The target was thioredoxin-dependent peroxiredoxin.

Target sequence: MSLSIGQTAPDFTSKDQDGNPVTLSDYRGKKVVLYFYPKDSTPGCTAQACNLRDNHEALTEAGYVILGISPDSEKRHQNFINKNELPFTLISDEDKSVHELYGTWQLKKFMGREYMGTVRTTFIIDENGVIENIIEKVKTKEHTAQIL

Starting minibinder: GGGEDAAQQARDAFNLALHLFMMRLFRRFLREEGVSRGEVERLQDEFREWLENFEAPAPVLLPELLVDMREDREARRQ

All structures and effects on binding described here were computed, not measured.

Trial 1 made the replacement D68M in the binder's third helix and gave a predicted gain. D68 had formed a salt bridge with target R113, whereas methionine lay against target F110, M111 and R113. Binder E64 and E71 took over the pairing with R113 and F26 reached target M111, while binder L65 and M69 lost their nonpolar contacts. A flexible hydrophobic side chain probably suited this patch, especially with nearby acids to satisfy the arginine. D68M was carried forward.

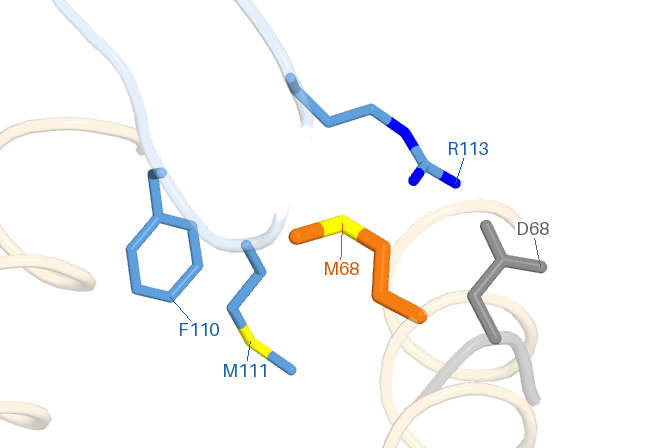
D68M beside target F110, M111 and R113, with the old side chain gray, the new one orange and target residues blue. In every panel, a dashed line is a polar contact in that particular model; only those that persist from model to model count as bonds in the text.

Trial 2, D5R in the first helix, left predicted binding about level with the best design so far. The salt bridge to target K75 gave way to glancing contacts with target Q78, N79 and N82, and binder E55 lost its bridge to target K39. Neither ion pair seemed to contribute much, and D5 stayed.

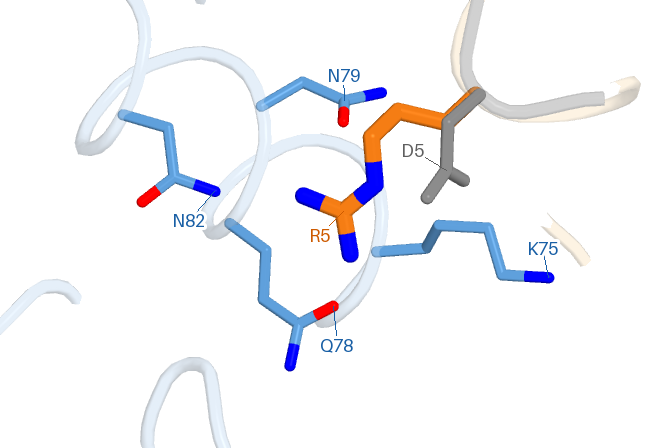
D5R with target K75, Q78, N79 and N82.

Trial 3 tried D5I at the same position, with no appreciable predicted change. Isoleucine only grazed target K75, and the bridge from binder E55 again disappeared. Acidic, basic and nonpolar residues had fared alike, suggesting that position 5 was peripheral. The replacement was not kept.

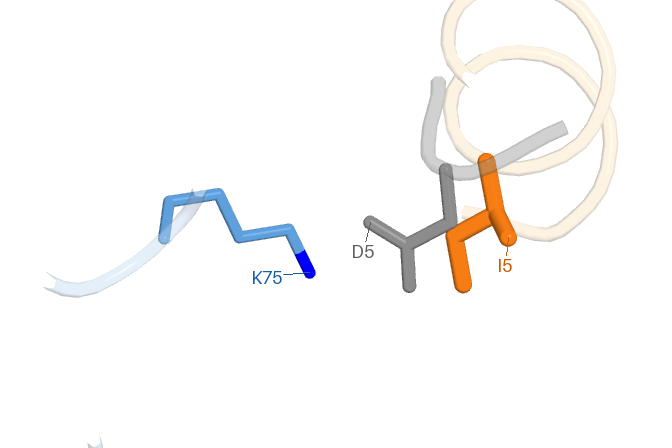
D5I with target K75.

In trial 4, E49N in the second helix was expected neither to help nor to hurt. The neutral amide gave up the salt bridge to target K108 and merely brushed K108 and Y115, while binder E55 parted from target K39. A charge at position 49 appeared dispensable, though E49 remained in place.

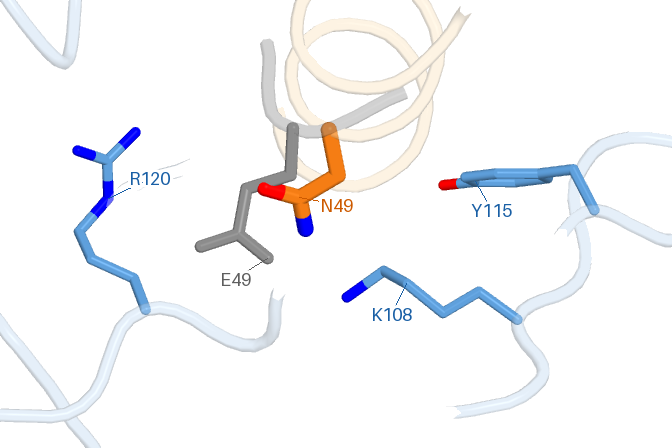
E49N with target K108, Y115 and R120.

Trial 5 put E55W in the loop after the second helix, and predicted binding held steady. Tryptophan traded the salt bridge with target K39 for packing against K39, T42 and P43. The added surface brought no evident net benefit, so E55 stayed.

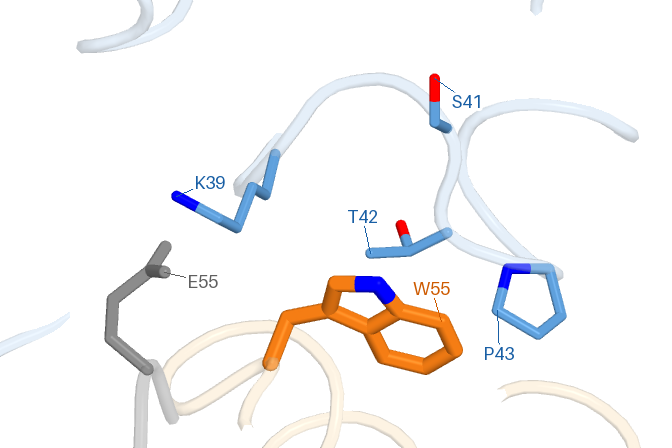
E55W with target K39, S41, T42 and P43.

Trial 6, E52H in the second helix, produced a large predicted loss. Glutamate had rested against target P38 and T42, hydrogen-bonded to T42 and the G44 backbone, and paired with R120. The variant could not be placed reliably on the target and was dropped. A bulkier, mostly neutral ring presumably could not reproduce the carboxylate's network.

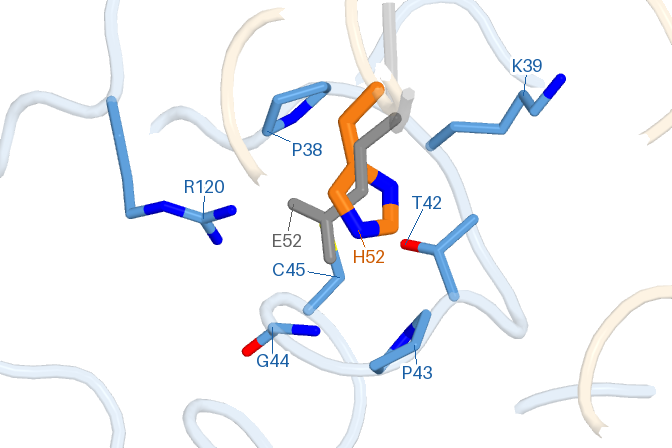
E52H overlaid on the earlier pose, with target P38, T42, G44 and R120.

Trial 7 combined L43I and E46M in the second helix, and the variant was predicted to bind much more weakly. Binder E46 had leaned on target F110, which L43 only skimmed. No trustworthy pose emerged to show new contacts, and the effect of branching at position 43 could not be separated from that of removing the charge at 46. Neither was retained.

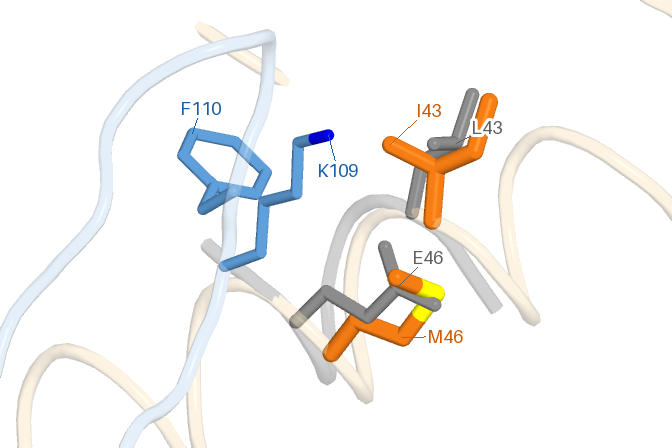
L43I and E46M overlaid on the earlier pose, with target K109 and F110.

Trial 8 paired F26V in the first helix with E49D in the second, for essentially unchanged predicted binding. Valine lost the ring's contacts with target F110 and M111, but binder F29 came to lie against M111, possibly compensating. Aspartate preserved the salt bridge to target K108 and also packed against it. The pair was not adopted.

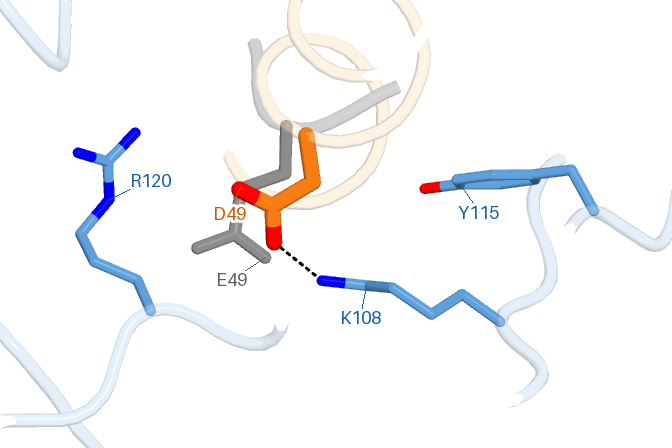
E49D with target K108, Y115 and R120.

In trial 9, Q8A in the first helix and E55I in the loop after the second were together expected to hurt. Q8 had lightly touched target R76 and N79, and alanine kept only the faint N79 contact. Isoleucine gave up the salt bridge and scarcely reached target K39. That bridge had been lost harmlessly before, so the contacts did not readily explain the result. Both replacements were discarded.

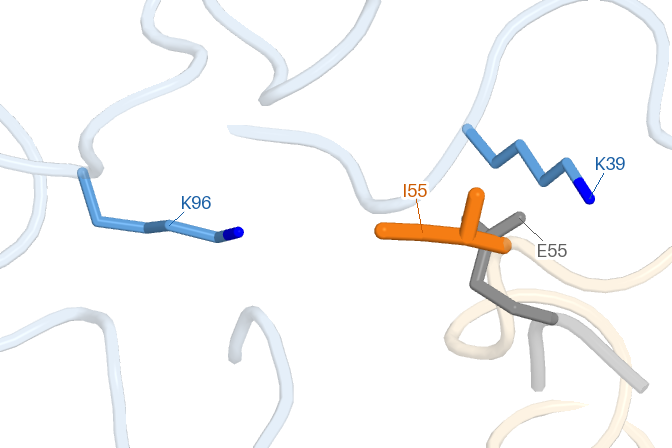
E55I with target K39 and K96.

Trial 10 introduced F47I in the second helix, at a large predicted loss. F47 had sat against target F110, and with isoleucine the binding arrangement became uncertain. A side chain branched close to the backbone may have fitted this helical site poorly. F47 stayed.

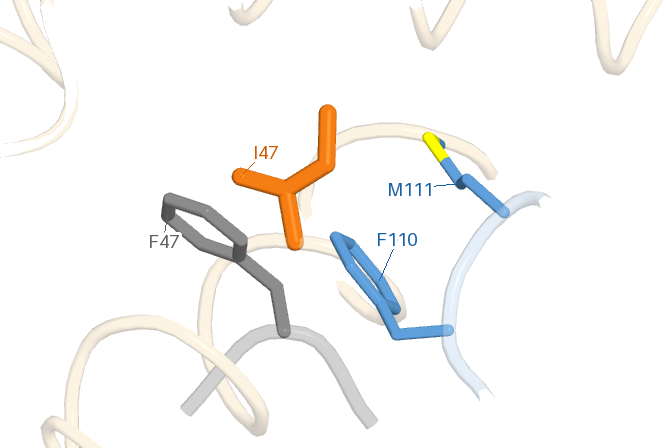
F47I with target F110 and M111.

Trial 11, F26L in the first helix, was expected to hurt badly. The ring had contacted target F110 and M111, and the leucine variant, which was set aside, had no dependable pose. Loss of the ring alone seemed an insufficient reason, because valine had been tolerated alongside E49D.

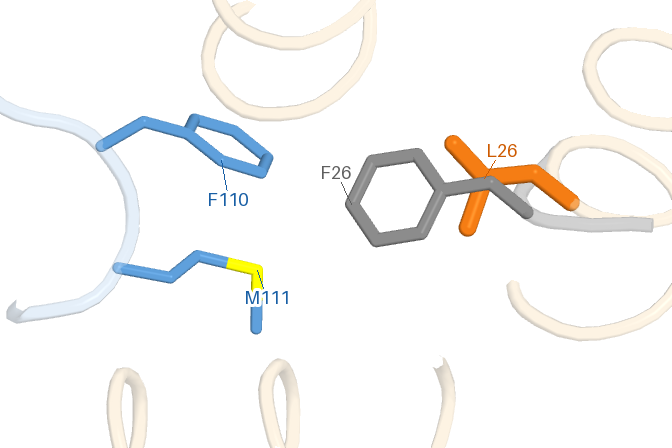
F26L overlaid on the earlier pose, with target F110 and M111.

With F47W in the second helix and V67Q in the third, the design in trial 12 was predicted to bind far more weakly. Binder F47 had pressed against target F110, while V67 had hardly reached target R113. The new contacts could not be assigned. Tryptophan may have crowded F110, but its effect was not isolated, and neither replacement was kept.

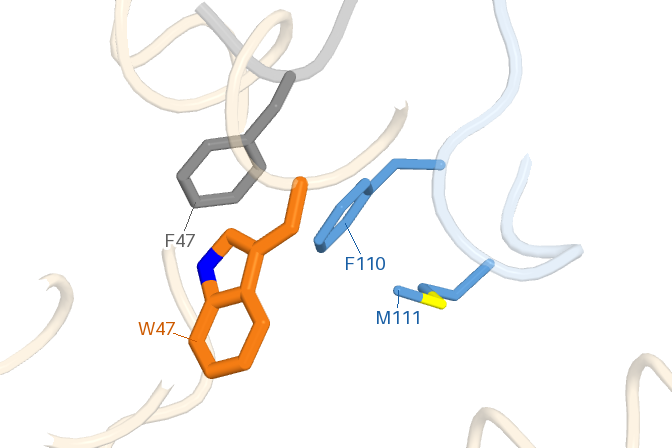
F47W with target F110 and M111.

Trial 13 made the replacement F47L and yielded a predicted gain. Leucine maintained the packing against target F110, and binder L65 regained its own contact there, although binder D12 left target S41. Smaller than the aromatic residues and branched farther out than isoleucine, leucine may have let the helices close more comfortably around F110. With D68M and F47L, this became the best design so far.

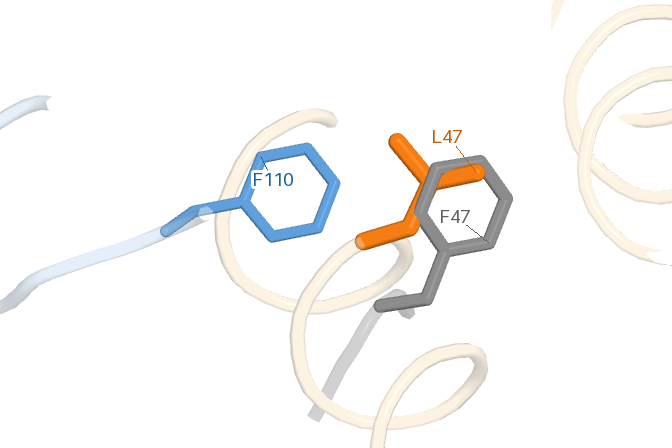
F47L with target F110.

In trial 14, W50V in the second helix brought a large predicted loss. Valine still touched target F110 and Y115, but the hydrogen bond from its backbone to Y115 was gone. Binder E49 switched from target K108 to R120, binder E52 gained packing on target G44, and binder L65 lost F110. The broad indole probably held this region in register as valine could not, and W50 was retained.

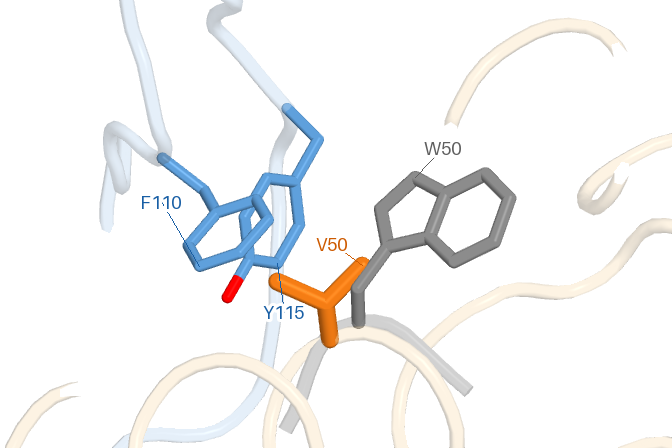
W50V with target F110 and Y115.

Trial 15 joined E49D in the second helix to F54Q in the following loop, and the design was predicted to bind more tightly. The shorter acid kept the packing and salt bridge with target K108 and added a hydrogen bond to target Y115. Glutamine lost phenylalanine's packing on Y115, while its backbone still bonded to target K39. The new hydrogen bond may have helped, but E49D had brought no gain alongside F26V, so neither replacement could take sole credit. Both were carried forward.

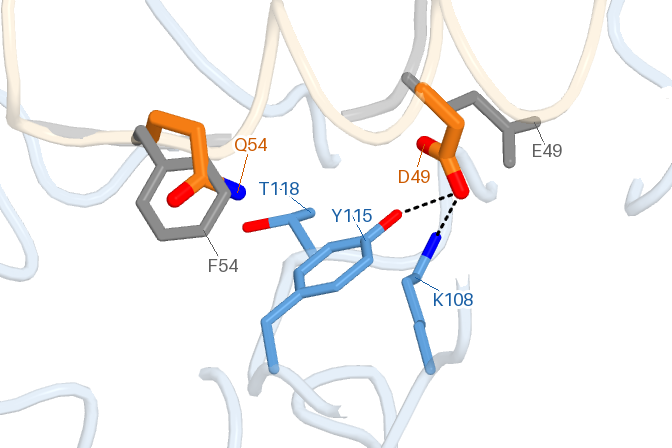
E49D and F54Q with target K108, Y115 and T118.

Trial 16 repeated F26L on the best design so far and again gave a large predicted loss. F26 had still been lying against target F110 and M111, and leucine left no credible pose. The intervening replacements had not made it acceptable, so F26 stayed.

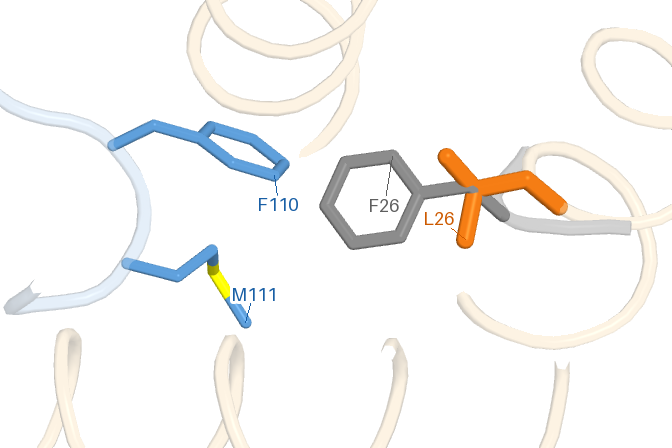
F26L superimposed on the earlier pose, beside target F110 and M111.

Trial 17, E46L in the second helix, was expected to hurt severely. Glutamate had packed against target F110, and the variant could not be positioned with confidence. Together with trial 7, this suggested that hydrophobic residues did not suit position 46 despite the neighboring ring, though the contacts did not show why. E46 was kept.

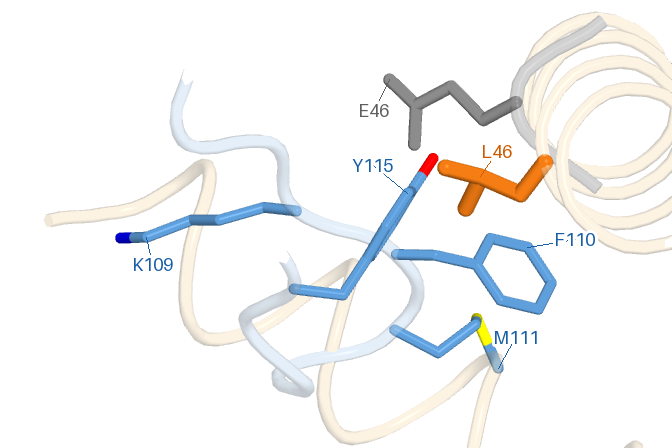
E46L overlaid on the earlier pose, with target K109, F110, M111 and Y115.

Trial 18 combined E52L in the second helix with E71Y in the third, for a large predicted loss. It removed both the carboxylate that engaged target R120 and the G44 backbone and the one paired with target R113. No reliable complex resulted, and the pair was dropped. The outcome of E52H made position 52 a plausible cause, but E71Y could have contributed.

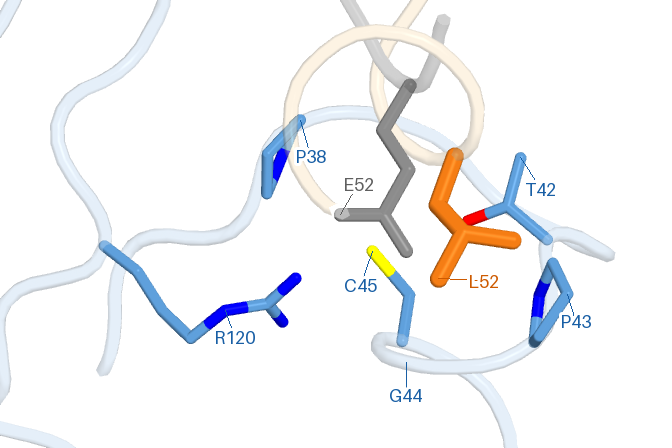
E52L overlaid on the earlier pose, with target P38, T42, G44 and R120.

The best design overall came from trial 15 and carried F47L, E49D, F54Q and D68M. Its interface was modelled with confidence, and it was predicted to bind much more tightly than the starting design.

Final sequence: GGGEDAAQQARDAFNLALHLFMMRLFRRFLREEGVSRGEVERLQDELRDWLENQEAPAPVLLPELLVMMREDREARRQ

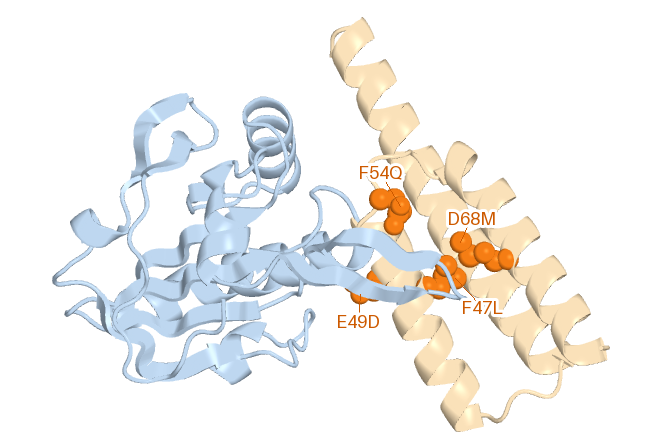
The final complex, with the target pale blue, the binder pale orange and side chains that differ from the start as orange spheres.

The predictions favored a closely fitted, largely nonpolar surface around target F110 and M111, built from binder F26, L47, W50, L65 and M68, with E46 alongside. Shape appeared to matter as much as hydrophobicity: leucine was preferred at 47, the large indole at 50 and methionine over aspartate at 68, with binder E64 and E71 balancing target R113.

Among the polar contacts, the predictions favored glutamate at binder position 52, facing target R120 and the G44 backbone. Binder D49, reaching target K108 and Y115, was favored in combination with Q54. Binder N53 bonded to the backbone of target T118 but was never varied, and the replacements tried at binder positions 5 and 55 offered no predicted gain. The predictions argued against removing the acid at 46 or 52, placing isoleucine at 47, shrinking W50 to valine, or putting leucine at 26.